The target is the OmpA-like domain of motility protein B from Bacillus subtilis.

Target sequence: SEGLLITIKDSIFFDSGKATIRKEDVPLAKEISNLLVINPPRNIIISGHTDNMPIKNSEFQSNWHLSVMRAVNFMGLLIENPKLDAKVFSAKGYGEYKPVASNKTAEGRSKNRRVEVLILPRG

Starting minibinder: QKKKGNLSKAGQKLKRLEEKLEDMEEILEIYRKMMKLLYKRAGKKGKIEPNIGINKRFLKRYAKVKQAVKEEAAKQ

All structures and binding outcomes described here are computed predictions, with no affinity measurements to support them.

Round 1 applies M34F/R61S to the starting binder, the initial template, and computed binding is essentially unchanged. In the first helix, F34 keeps the methionine's hydrophobic contacts with target I6, I32 and L35 and adds L36. In the second, S61 gives up a salt bridge to target E2. The effects may cancel or may both be small, and the template is kept.

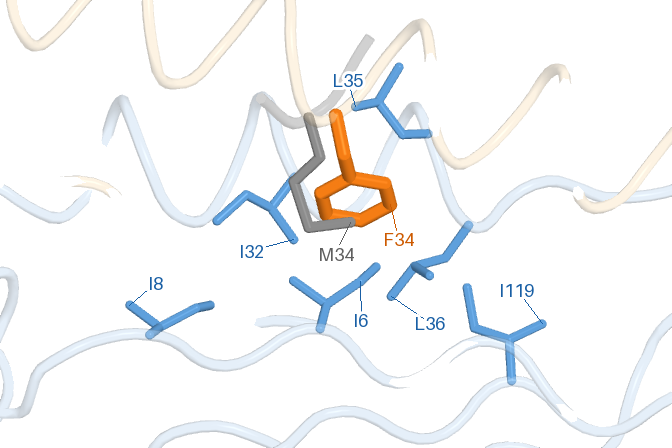
M34F is shown with target I6, I32, L35 and L36, with the old side chain gray, the new one orange and target residues blue. Dashes in these pictures mark polar contacts in a single prediction; a bond that most other predictions lack is treated as absent in the text.

In round 2, E26Q/K33Y is predicted to be tolerated, without improving on the template. Neutral Q26 replaces salt bridges to target R42 and R122 with a hydrogen bond to R42, while Y33 rests against target L35 as the lysine did. The charge at binder position 26 therefore appears dispensable in this pairing.

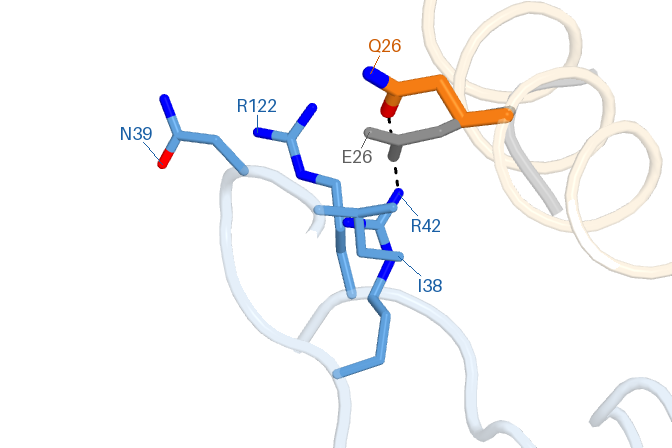
E26Q is shown with target I38, N39, R42 and R122.

Round 3, G53I/R61N, scores below the template. The backbone hydrogen bond from binder position 53 moves from target T7 to L5, and N61 loses the arginine's hold on target E2. The binder settles differently, with M34 leaving target I32. A branched side chain may be hard to accommodate in place of glycine.

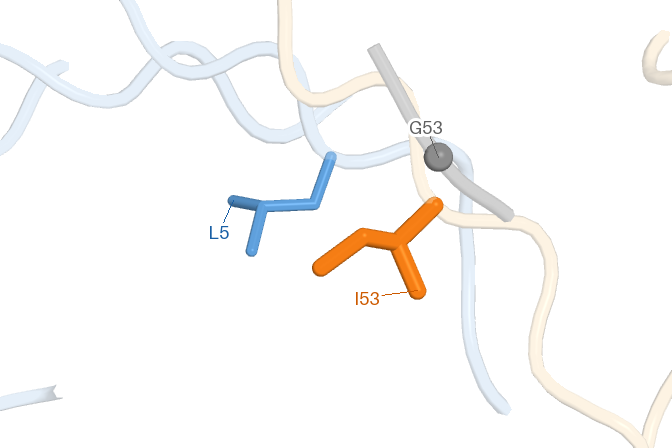
G53I is shown beside target L5, with the old binder superimposed on the new pose.

With N55K/R57N in round 4, computed binding stays level and the template stands. K55 still lies against target L5 but lacks the asparagine's hydrogen bonds to the G3 and L5 backbone, and N57 drops a salt bridge to target E2. These polar links seem to contribute little overall.

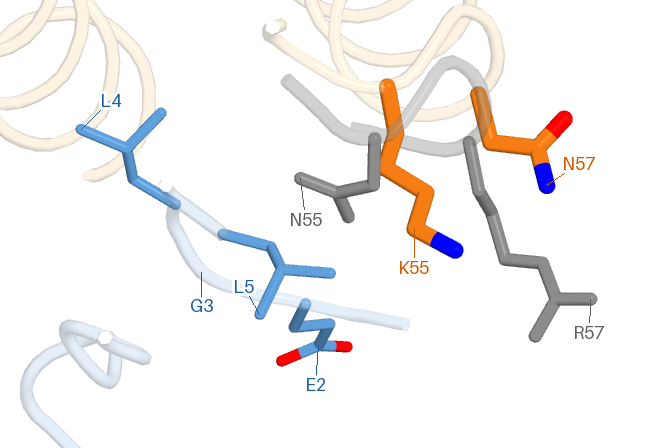
N55K/R57N is shown with target E2, G3, L4 and L5.

Round 5 introduces N51Q/G53Y and gives a slightly poorer predicted binder. Q51, in the binder's loop, touches target K9, and Y53 touches target T7, but neither retains its backbone hydrogen bond to that partner. Side-chain contact may not fully replace backbone pairing along this stretch of the target.

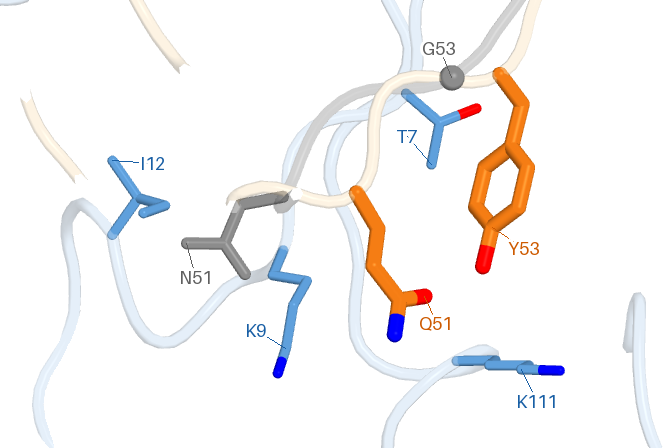
N51Q/G53Y is shown with target T7, K9, I12 and K111.

In round 6, G53S/N55E sends computed binding down. S53 bonds to the backbone of target L5 instead of T7, and E55 leaves target G3 and L5 for S1. As the binder repositions, M34 loses target I32 and L37 loses target L28, so disturbed hydrophobic packing may account for the cost.

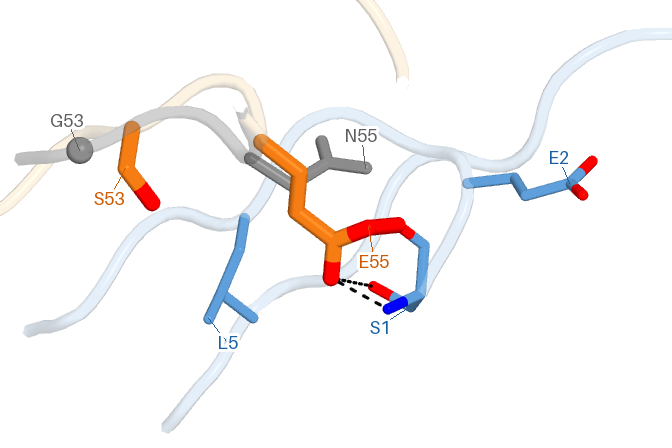
G53S/N55E is shown with target S1, E2 and L5, with the old binder overlaid on the new pose.

Y31L/N55S, in round 7, scores on a par with the template and is not adopted. L31 contacts target L4 where the tyrosine contacted I6, preserving a hydrophobic partner for the same strand. S55 makes no lasting contact, again suggesting that the asparagine's hydrogen bonds are optional.

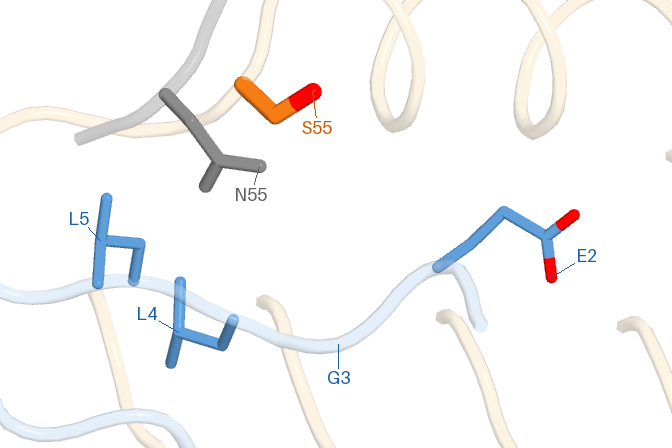
N55S is shown with target E2, G3, L4 and L5.

Round 8 tests N51E/G53M, and computed binding goes down slightly. Backbone pairing slides along the target, from K9 to T7 for binder position 51 and from T7 to L5 for position 53, while binder L38 loses target I8 and L28. Variants replacing G53 with isoleucine, tyrosine, serine or methionine all score lower, which suggests a preference for glycine, although each carries a second substitution. Loss of the T7 bond alone cannot explain this, since it also disappears in rounds 1, 4 and 7.

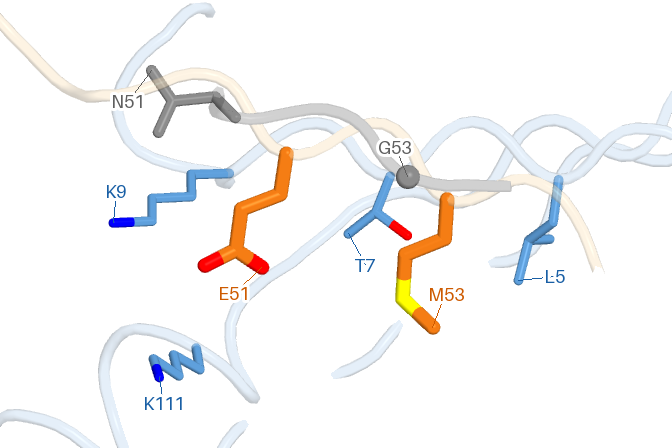
N51E/G53M is shown with target L5, T7 and K9, with the old binder superimposed on the new pose.

In round 9, L37F/R41Y is predicted to be damaging. F37 retains target L28 and E31 but loses I32, and Y41 exchanges a salt bridge to target D25 for hydrogen bonds to D25 and the E24 backbone. Binder M34 and L38 also lose target I32 and I8, respectively. The two rings may be too bulky for this part of the helix to seat properly.

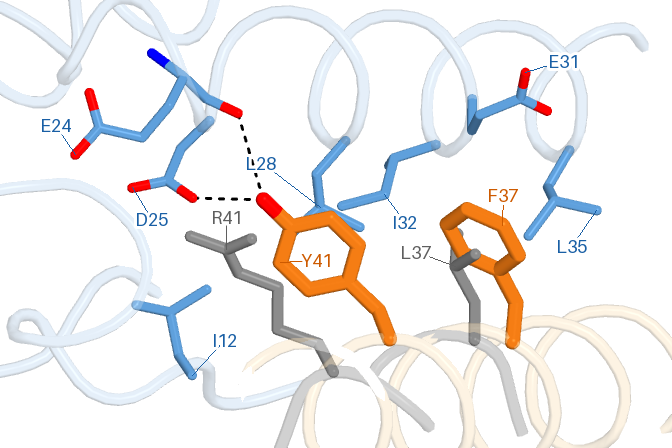
L37F/R41Y is shown with target E24, D25, L28, E31 and I32.

R41L/N55A leaves computed binding about the same in round 10, and the template is retained. L41 maintains contact with target L28 without the bridge to D25, while A55 only grazes target S1 and G3. The binder also moves on the target, and the contacts do not explain why these changes cost so little.

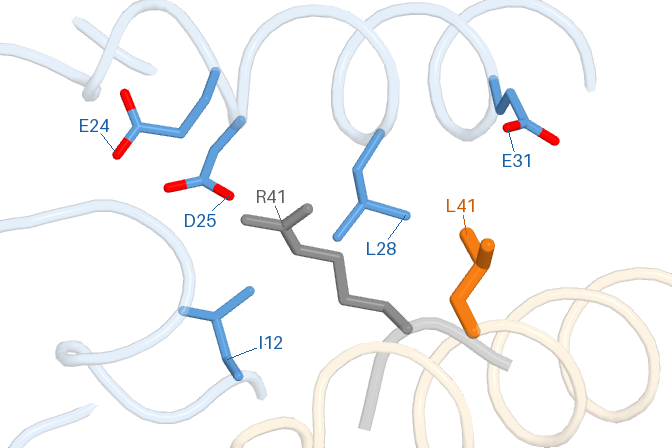
R41L is shown with target E24, D25, L28 and E31.

Round 11, D23Q/M34L, yields a poorer predicted binder. D23 formed salt bridges with target R42 and R122, whereas Q23 hardly reaches them, and binder E26 loses its bridges too. L34 keeps target I6 and I32 but not L35. Lost charge pairing is a plausible cause, though reduced packing at position 34 may contribute.

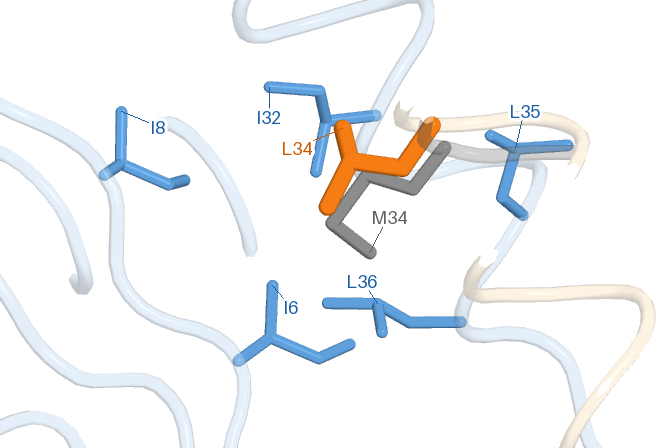
M34L is shown with target I6, I8, I32, L35 and L36.

In round 12, I48Y/F58Y is predicted to be advantageous. Binder loop residue I48 had no stable partner, but Y48 lies against target I12 and hydrogen-bonds to its backbone, a dual role suited to a ring bearing a hydroxyl. Y58 keeps the phenylalanine's contacts with target G3 and L4 and adds E2. Either tyrosine could supply the gain, and both enter the template.

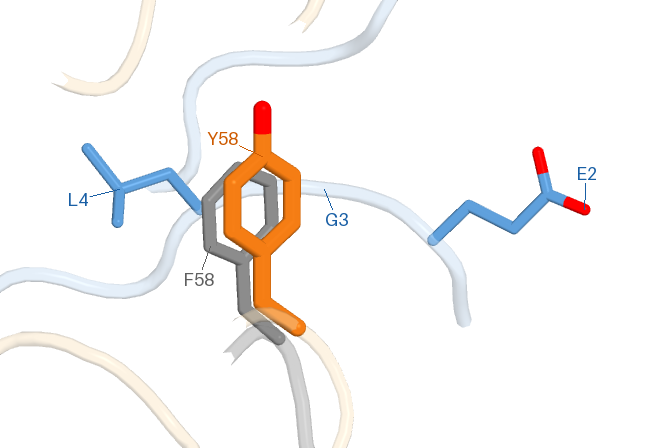
F58Y is shown with target E2, G3 and L4.

Round 13 introduces I30V/I54P, and computed binding goes up. The smaller V30 still reaches target I38 and I119, while P54 contacts target L5 instead of L4. Binder D23 gains contact with target P121 and a hydrogen bond to the R122 backbone. Proline may restrain the start of the second helix, or valine may ease the fit of the first. Both are carried forward.

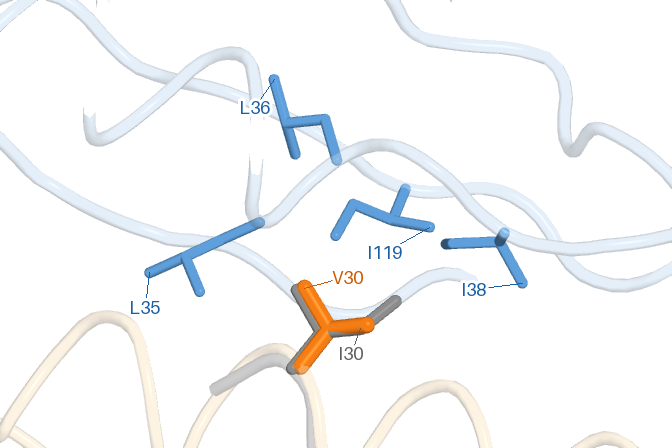
I30V is shown with target L35, L36, I38 and I119.

E19D/R41K, in round 14, is predicted to be tolerated but brings no gain, so the template stays. D19 only brushes target R122, from a position that had no consistent contact. K41 reproduces what arginine does in this template, laying its aliphatic stem against target L28 and pairing its charge with E31.

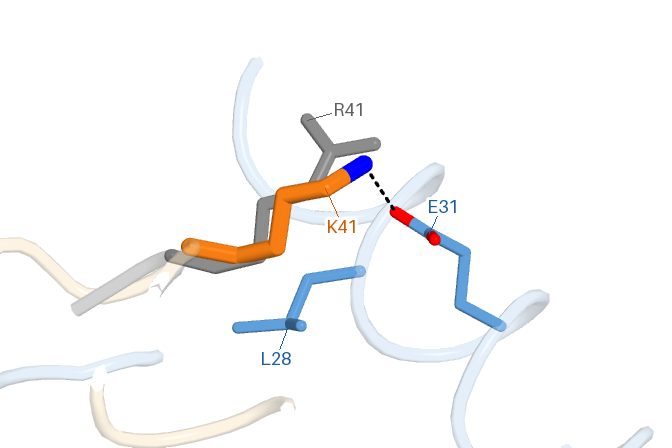
R41K is shown with target L28 and E31.

Round 15, I27F/P54L, scores far below the template. F27 keeps target L4, I119 and P121 and adds R42 and L120, but the binder is displaced and D23 loses its hydrogen bond and packing with target R122. L54 has only marginal contact with target L4 and L5. The ring may crowd its site despite touching more residues, and removing proline may add to the damage.

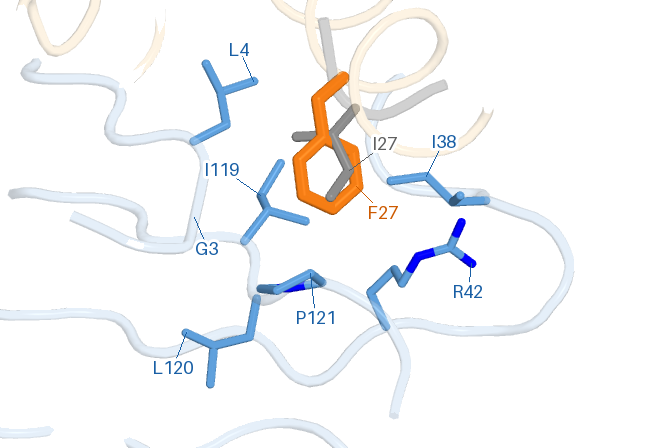
I27F is shown with target L4, R42, I119, L120 and P121.

With D23Q/I27W in round 16, computed binding goes down sharply. In the template, D23 pairs with target R42, and I27 fits against target L4, I119 and P121. The variant cannot be placed reliably, so its contacts are unknown. Removing a charge while adding a large ring one helical turn away may unsettle this end of the interface.

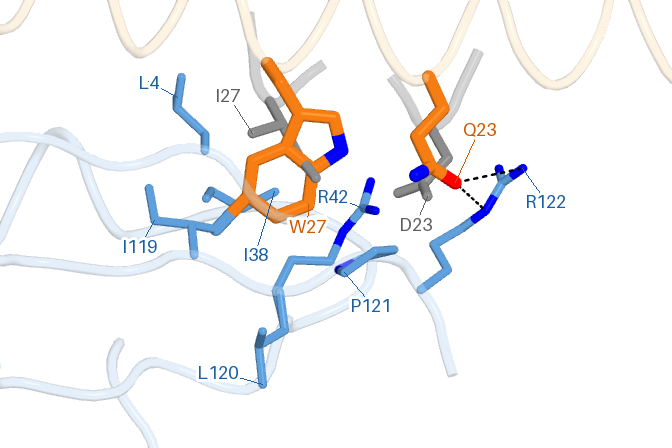
D23Q/I27W is shown with target L4, R42, I119, P121 and R122.

Round 17 combines D23Q/Y31I and produces a much poorer predicted binder. It removes the same acidic group along with the ring that covered target L4 and I6, and the modelled placement is again too uncertain to interpret. All three D23Q variants score lower, pointing to a need for the aspartate, although none isolates it.

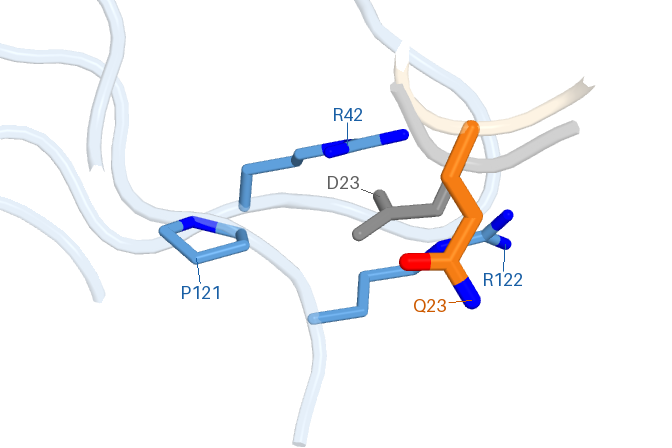
D23Q is shown with target R42, P121 and R122.

In round 18, R41K/N55L scores above the template and replaces it. K41 preserves the contacts with target L28 and E31. L55 gives up a hydrogen bond to target L5 and only skims L4, while binder L38 regains target I8. Because R41K brought no gain alongside E19D, N55L may be the more influential substitution, but its own contacts do not explain the improvement.

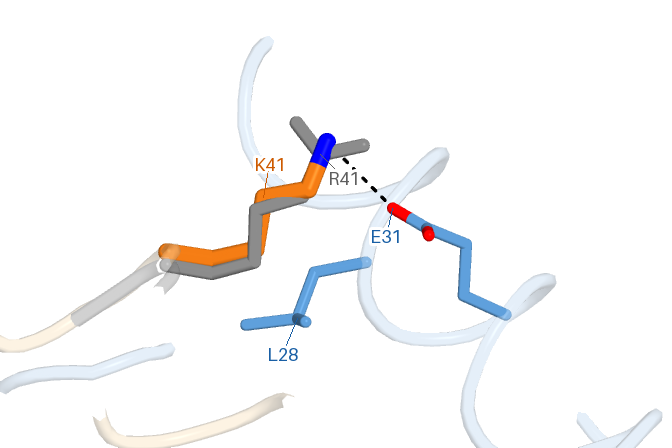
R41K is shown beside target L28 and E31.

Round 19 tests V30M/P54L, which is predicted to be damaging. M30 adds target L36 to the valine's partners, I38 and I119, and L54 still contacts target L5. However, binder D23 loses its hydrogen bond and packing with target R122, and binder L38 loses target I8. As in round 15, added bulk on the first helix coincides with loss of proline, and either could be responsible.

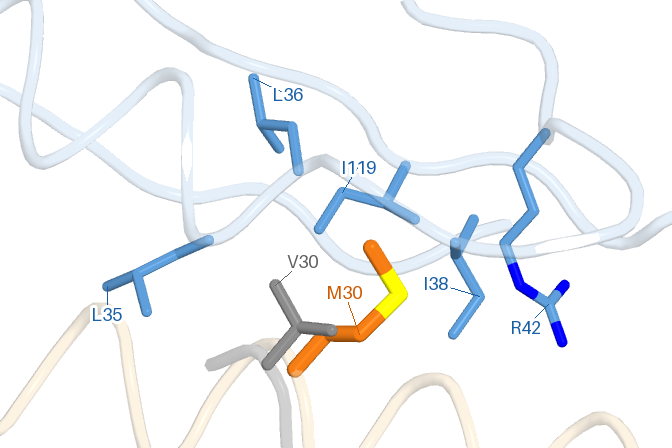
V30M is shown with target L35, L36, I38, R42 and I119.

The best design of the series is the round 18 template, which carries I30V/R41K/I48Y/I54P/N55L/F58Y. Its computed binding is far above that of the start, and its interface is confidently modelled.

Final sequence: QKKKGNLSKAGQKLKRLEEKLEDMEEILEVYRKMMKLLYKKAGKKGKYEPNIGPLKRYLKRYAKVKQAVKEEAAKQ

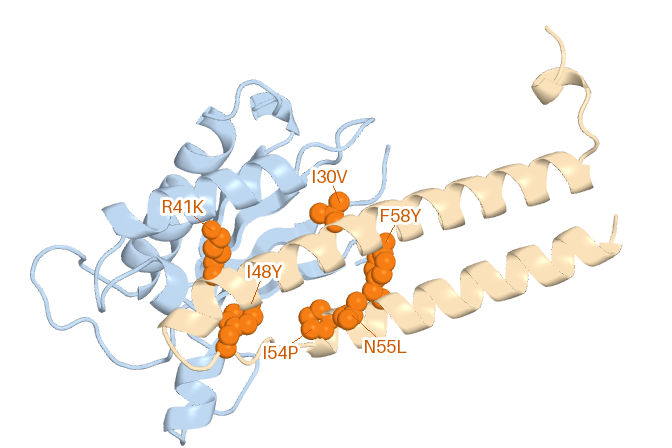
The whole final complex is shown with the target pale blue, the binder pale orange and side chains that differ from the start as orange spheres.

The predictions favor a binder whose first helix presents a continuous hydrophobic face. Binder I27, V30 and Y31 cover target L4, I6, I38 and I119, while binder M34, L37 and L38 extend across target I6, I8, L28, I32, L35 and L36. Complementary charges flank this face. Binder D23 and E26 meet target R42 and R122, with D23 apparently the more important, and binder K41 meets target E31, although a leucine at 41 is tolerated in an earlier template.

Beyond that helix, the favored combination is tyrosine at binder position 48 against target I12, glycine at 53, proline at 54 against target L5, and tyrosine at 58 against target G3 and L4. Binder position 55 accepts varied side chains, with leucine in the best design, and the salt bridges to target E2 appear optional. Since all substitutions were paired, these individual preferences remain inferences. On that basis, the predictions argue against neutralizing binder D23, replacing G53, exchanging P54 for leucine, or enlarging the aliphatic residues at 27, 30 and 37, even when a larger side chain reaches more of the target.